A binder to this site on the DUF4031 domain-containing protein had to satisfy two kinds of chemistry at once. Exposed nonpolar side chains lay among arginines, lysines and aspartates, and covering a greasy surface can strip water from the charges beside it.

The target sequence was: MAVYVDDMKWPFKGMVMCHMLADTTEELHAMAALLGMERRWVQYPGTPKEHYDIPMQRRVLAVEAGAIEVNWRFVVGLIRSRRDDAT

The starting design, a helical minibinder of 72 residues, was: DKEYEEKQKEFLRVFKAENKGKLKELGEKLSKDDRDNFKFAMGYPPKNIGMTLEEKLKEGAEIVEYFLELAQ

Modelled complex:
């Protein structure tokens, strides 16, 4: 069980956002629900890039709930490993 | 916002100029999946408001080198 939040920071509607990914789609959606995110906000559903865009306030909550802070290199590695598993 | 967009354009202009030959090589050698992964990774430097232009260009170069190694 592992959920990840990256270190990207981009502006969106007065918030600052990052990416949240996980080892499995089930883990991703479970953490999203815990954070109060709606399922329909998921990006790239059903693909190796499946993630949520989350604001910094939710990122804090995710880390408190056990999410691991990662960088772009880790995220690319995760996506690449998920492509291999899917084939 | 317009200032944010102009900073992204400035990054892309300088990044493309500094990495022209390497970007051509990536386009020729990367798999379809890794070209998509490269596109995703290249979102990090231009969008990240927590970085200076110099830091963004350094990260961009690191991304290019990462994918060149994968293309070997």
């Amino acid at each position: 069980m592992a959920v990840y939040v990256d270190d990207m920071k981009w502006p969106f509607k007065g918030m600052v956002m990052c990416h949240m990914l996980a080892d499995t789609t089930e883990e991703l959606h479970a953490m999203a629900a815990l954070l109060g995110m709606e399922r329909r906000w998921v990006q790239y559903p059903g693909t190796p890039k499946e993630h949520y865009d989350i604001p910094m306030q939710r990122r804090v909550l995710a880390v408190e709930a056990g999410a691991i802070e990662v960088n772009w290199r880790f995220v690319v590695g995760l996506i690449r490993s998920r492509r291999d598993d899917a084939t | 916002d317009k200032e944010y967009e102009e900073k992204q354009k400035e990054f892309l202009r300088v990044f493309k100029a500094e990495n022209k030959g390497k970007l051509k090589e990536l386009g020729e050698k990367l798999s379809k999946d890794d070209r998509d992964n490269f596109k995703f990774a290249m979102g990090y430097p231009p969008k990240n408001i927590g970085m200076t232009l110099e830091e963004k260009l350094k990260e961009g170069a690191e991304i290019v080198e990462y994918f060149l190694e994968l293309a070997q």

All structures and changes in binding described here came from computation, not experiment. Each mutant was made from, and compared with, the best design up to that point, called the reference. Mutated positions always belong to the binder.

The first mutant combined N to V at position 48 with L to I at position 70. N48, in a loop, had grazed target D7, M8 and K9, while L70, in helix 3, lay against target R80. The predicted effect was unfavorable for binding. V48 brushed only target K9, although I70 still met target R80 and binder E59 gained a hydrogen bond to target W72. Both new side chains branch close to the backbone, which may have suited these positions poorly.

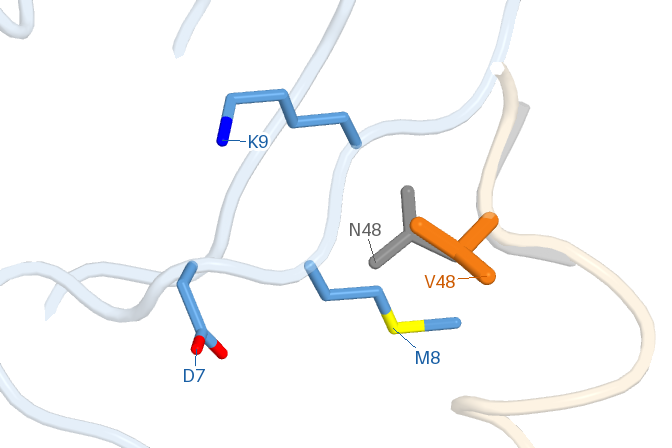
N to V at position 48, with the old side chain gray, the new one orange, and target D7, M8 and K9 blue. These views use one predicted model apiece and draw its polar contacts as dashes; a bond that most other predictions lack is treated as absent in the text.

The second mutant carried Y to I at position 4, D to E at position 33 and Y to I at position 66, one in each helix. Y4 had touched target P11, D33 had formed a salt bridge with target R83, and Y66 had covered target W72, R73 and V76. These substitutions greatly reduced predicted affinity, and no reliable bound structure emerged. Losing the broad ring of Y66 was one plausible cause.

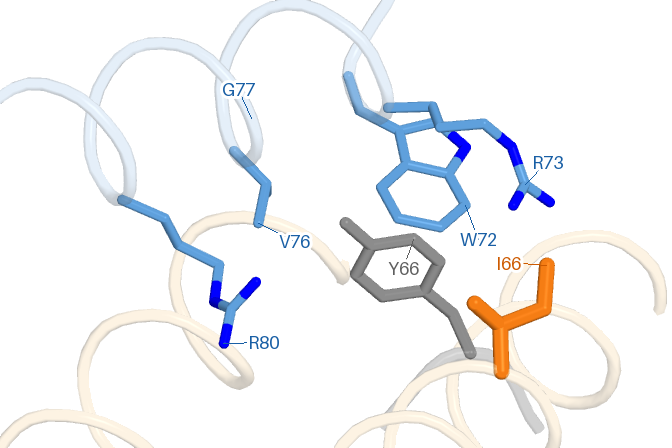
Y to I at position 66, overlaid on the reference pose beside target W72, R73, V76 and R80.

Next came N to A at position 37, F to P at position 40 and L to W at position 70. In helix 2, N37 had hydrogen-bonded to target R83 and F40 had rested on target K49, V75 and I79; L70 adjoined target R80. The computed verdict was a large loss. The binder could not be placed with confidence. Proline, which lacks an amide hydrogen, may have disrupted the helix as well as removing an aromatic contact.

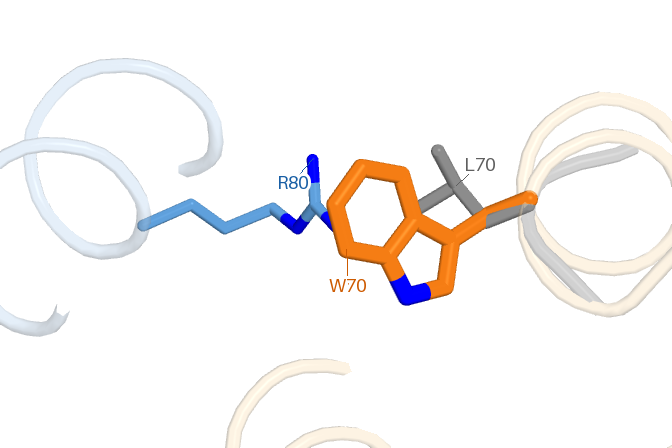
L to W at position 70, overlaid on the reference pose beside target R80.

The fourth mutant changed D to N at position 1, K to F at position 39 and P to R at position 46. None of the original residues, at the chain's start or in helix 2, touched the target consistently. The modelled effect was strongly unfavorable, with no dependable pose. The known contacts did not explain it.

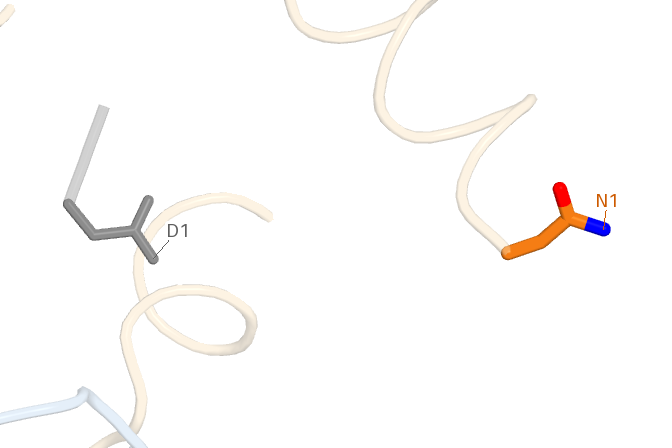
D to N at position 1, overlaid on the reference pose, with no target residue near enough to draw.

N to W at position 37 and L to Q at position 70 altered, respectively, a hydrogen-bond partner of target R83 and a neighbor of target R80. The pair sharply lowered predicted affinity. W37 spread over target P48, K49, I79 and R83, and Q70 hydrogen-bonded to target R80. Binder D34 gained a salt bridge to target R83, while binder D36 lost one to target K49. Added contacts need not help: the bulky indole may have crowded charged groups without compensating them.

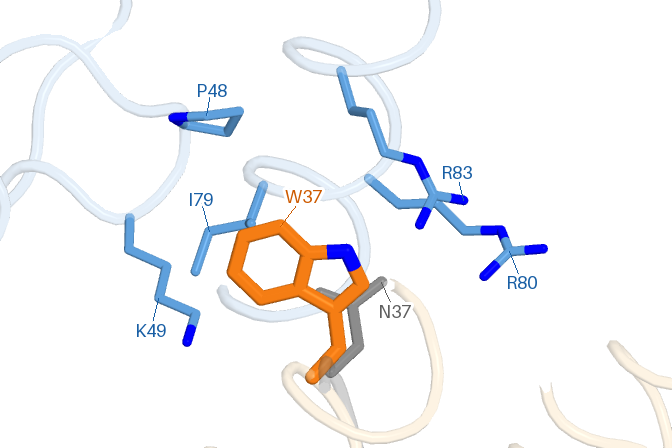
N to W at position 37, among target P48, K49, I79, R80 and R83.

The sixth mutant introduced I to Y at positions 49 and 63. Loop residue I49 had made a backbone hydrogen bond with target K9 and nestled against target K9, P11 and V16; I63, in helix 3, met target W72. The prediction was a heavy loss, without a credible complex. One or both rings were perhaps too large for the available space.

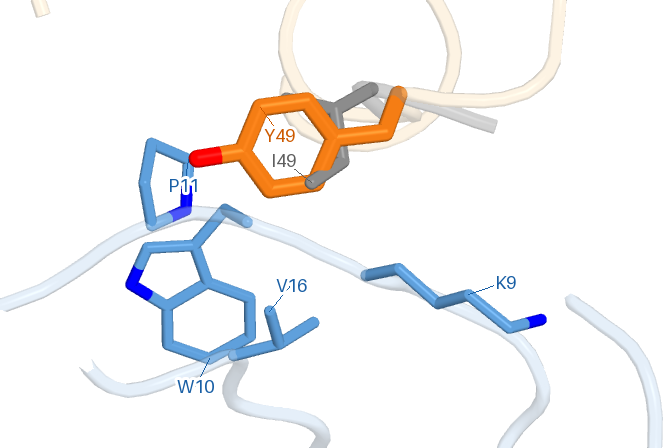
I to Y at position 49, with target K9, W10, P11 and V16.

Y to W at position 4 was then paired with I to R at position 63, changing residues that touched target P11 and W72, respectively. The computed effect was unfavorable for binding. Both replacements kept those partners, but amid gains elsewhere, binder I49 stopped packing against target K9 and binder E59 left target W72. Arginine may have been a poorer match for the indole than compact, nonpolar isoleucine.

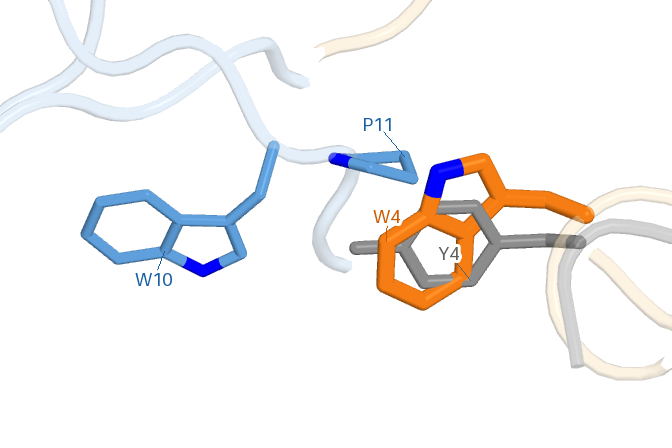
Y to W at position 4, beside target W10 and P11.

The eighth mutant joined N to D at position 37 with K to R at position 56. N37 had hydrogen-bonded to target R83, whereas K56, in helix 3, had no persistent target contact. The substitutions enhanced predicted affinity, and this mutant replaced the starting design as the reference. D37 formed salt bridges with target R80 and R83, while R56 stayed out of the interface. Binder N48 also gained a hydrogen bond to the backbone of target K9. Charge pairing at position 37 was the likeliest explanation, though it was not tested alone.

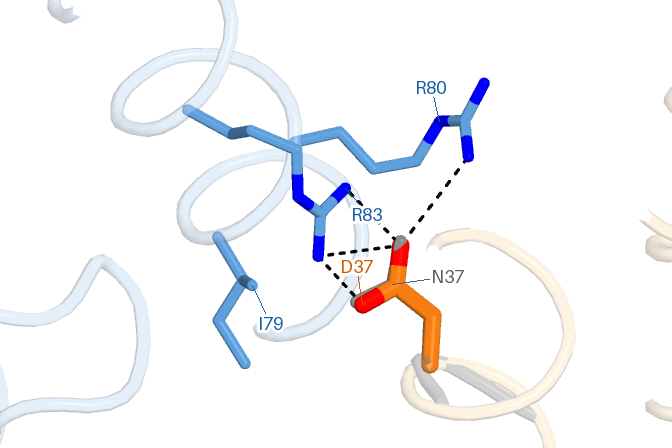
N to D at position 37, with target I79, R80 and R83.

K to Q at position 47 and E to Q at position 62 each removed a charge. K47, in helix 2, had leaned on target M8, and E62, in helix 3, had skimmed target W72. The modelled verdict was neutral, and neither mutation was kept. The glutamines reproduced both contacts, suggesting that these did not depend on charge.

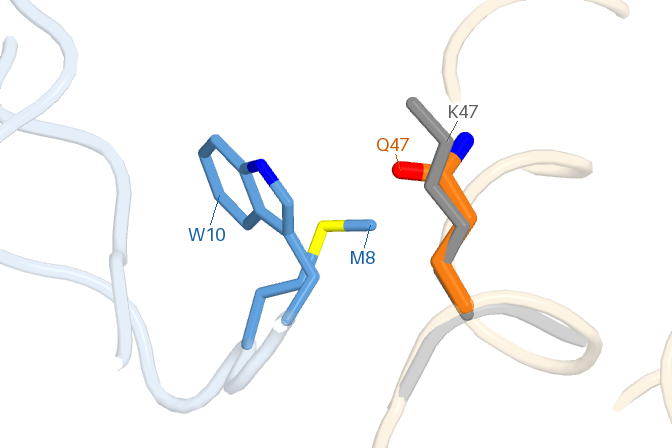
K to Q at position 47, beside target M8 and W10.

The tenth mutant carried D to W at position 33 and E to L at position 59. D33 had paired with target R83, and E59 had lain against target W72. The predicted effect was highly unfavorable, and the binding geometry became uncertain. Exchanging a salt-bridging carboxylate for a large neutral ring was the more obvious suspect.

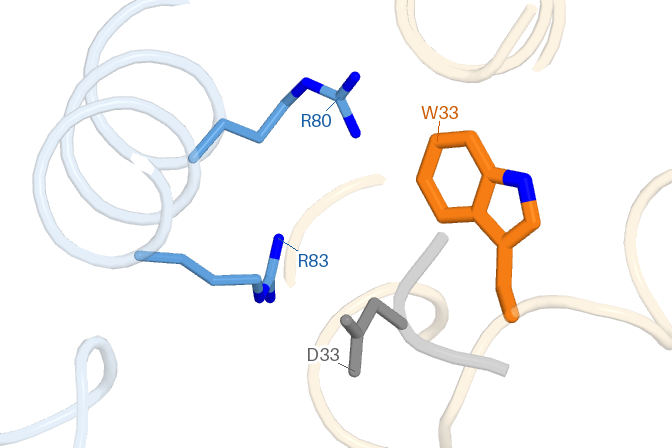
D to W at position 33, overlaid on the reference pose near target R80 and R83.

Y to M at position 44 came with I to V at position 49. Y44, in helix 2, had hydrogen-bonded to target D6 and also touched target M8 and W72; I49 lay along target K9, P11 and V16. Together the substitutions were about neutral for predicted affinity, so the reference stood. M44 made no lasting contact, but V49 kept the backbone hydrogen bond and added target W10, and binder F40 reached target H19 and H51. Either these gains offset the missing tyrosine, or it contributed less than its contacts implied.

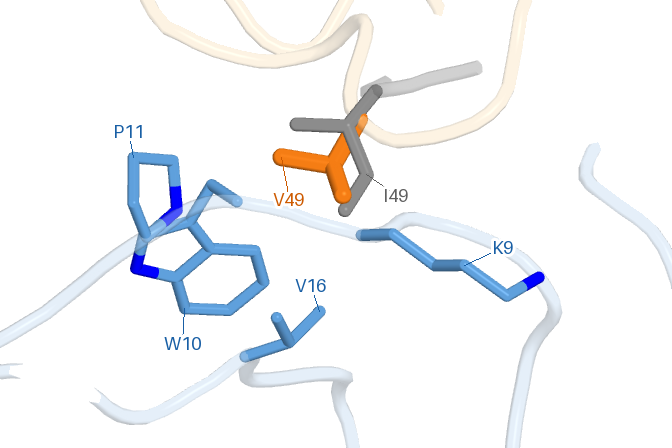
I to V at position 49, with target K9, W10, P11 and V16.

The twelfth mutant changed G to Q at position 43 and G to S at position 50. G43, in helix 2, had scarcely reached target M8, and loop residue G50 had no regular target partner. The computed verdict was a gain, and both mutations entered the reference. Q43 packed against target M8, S50 brushed target K9, and binder K47 reached target W10. Either extra packing or a less flexible backbone could have been responsible.

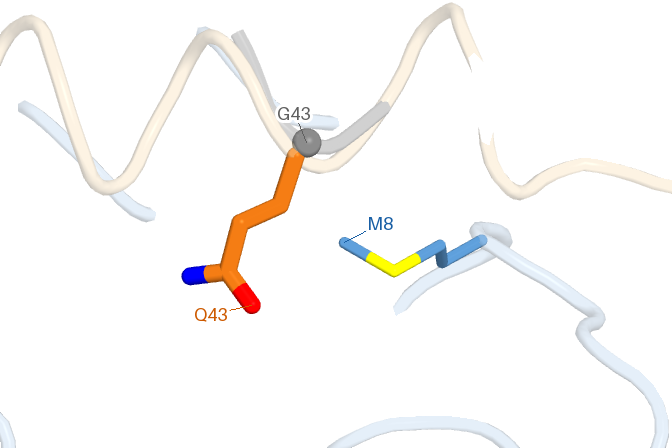
G to Q at position 43, beside target M8.

A reversion, Q to G at position 43, followed with P to K at position 46 and E to I at position 59. Q43 had contacted target M8 and E59 target W72, while P46 lay outside the interface. The predicted effect was favorable, making this the reference. G43 and I59 touched those partners only lightly and K46 had none, yet binder F40 gained target H19 and binder Y44 gained target D7. Replacing proline may have let helix 2 settle differently, and Q43 was apparently dispensable in this setting.

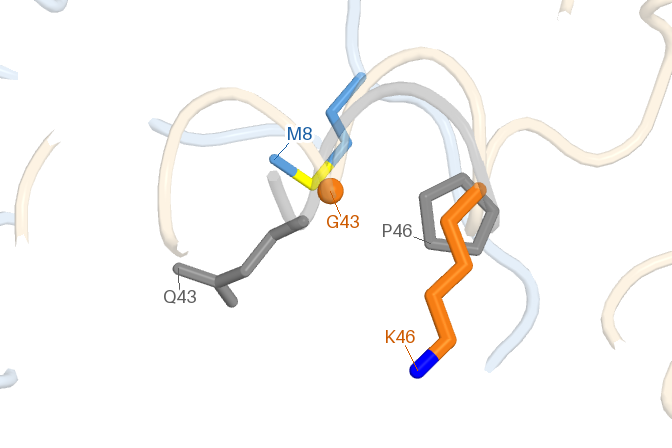
Q to G at position 43 and P to K at position 46, with target M8.

The fourteenth mutant combined Y to N at position 4, D to S at position 33 and Y to S at position 44. Y4 had met target P11, D33 target R83, and Y44 target D6, D7, M8 and W72. The substitutions greatly reduced modelled affinity. N4 still touched target P11, but S33 met target R83 without a salt bridge, and S44 only grazed target M8. Since Y44 had once been replaced without net cost, the lost charge or the missing ring at position 4 may have shared the blame.

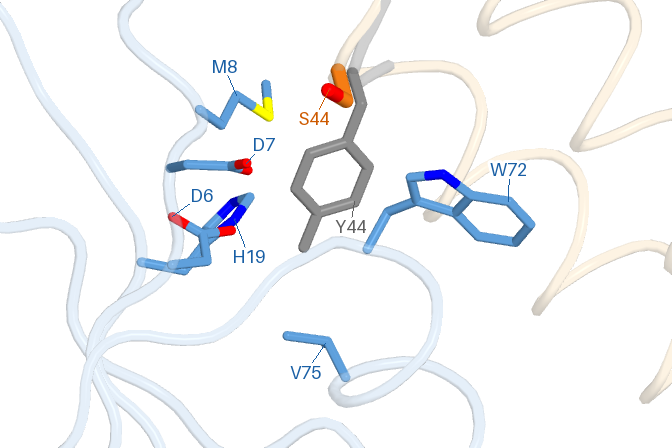
Y to S at position 44, among target D6, D7, M8, H19, W72 and V75.

Y to S at position 4 and I to M at position 63 again changed the respective partners of target P11 and W72. The predicted verdict was a loss. M63 retained its contact, but S4 hardly reached target P11. Binder D37 traded its salt bridge with target R80 for one with target K49, and binder F40 left target V75. A smaller side chain and a more flexible one may have let the interface slip.

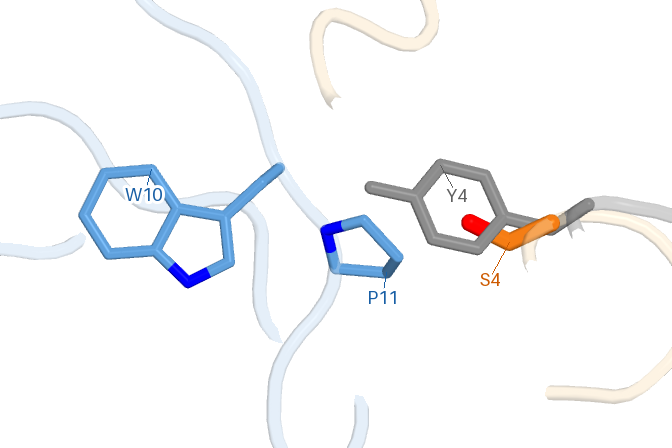
Y to S at position 4, beside target W10 and P11.

Another mutant placed D to Y at position 36 and A to I at position 41, both in helix 2. D36 had made glancing contact with target K49, and A41 with target W72 and V76. The computed effect was strongly unfavorable. Neither new residue engaged the target steadily, and the binder shifted. Binder E62 gained a salt bridge to target R73, but those from binder D33 to target R83 and binder D37 to target R80 broke. The added bulk probably did not fit the former arrangement.

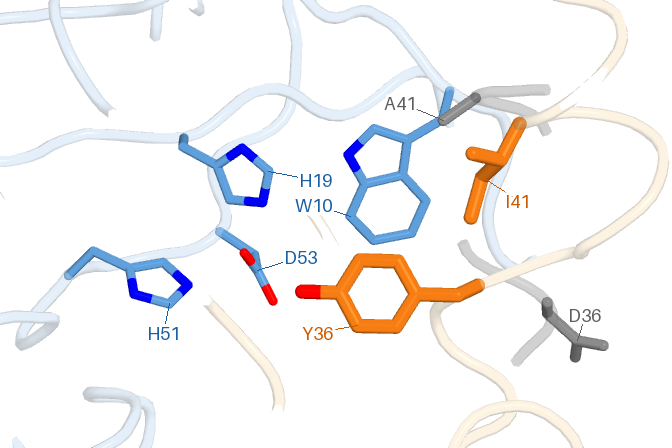
D to Y at position 36 and A to I at position 41, with the reference overlaid on the new pose near target W10, H19, H51 and D53.

The best design was therefore the thirteenth mutant, predicted to bind far better than the starting design and modelled with a confident interface. It retained N to D at position 37, P to K at position 46, G to S at position 50, K to R at position 56 and E to I at position 59.

Its sequence was: DKEYEEKQKEFLRVFKAENKGKLKELGEKLSKDDRDDFKFAMGYPKKNISMTLEERLKIGAEIVEYFLELAQ

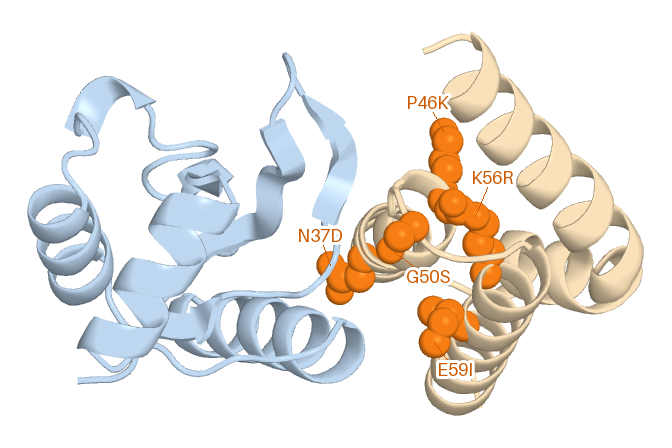
The final complex, with the target pale blue, the binder pale orange, and side chains that differ from the start as orange spheres.

Overall, the predictions favored aspartates at binder positions 33, 34 and 37, facing target R80 and R83. Beside them they favored aromatic cover, with binder F40 on target H19, V75 and I79, binder Y66 on target W72, R73 and V76, and binder Y4 on target P11. Aliphatic side chains completed the surface: binder I63 on target W72, binder L70 on target R80, and isoleucine, or possibly valine, at position 49, whose backbone bonded to that of target K9. Binder Y44 hydrogen-bonded to target D6, but was replaceable in one combination.

The predictions disfavored mutants with large rings at positions 33, 36, 37, 49, 63 or 70, added bulk at 41, proline at 40, or replacements for the tyrosines at 4 and 66. Because mutations always came in groups, each preference for a single position remained an inference.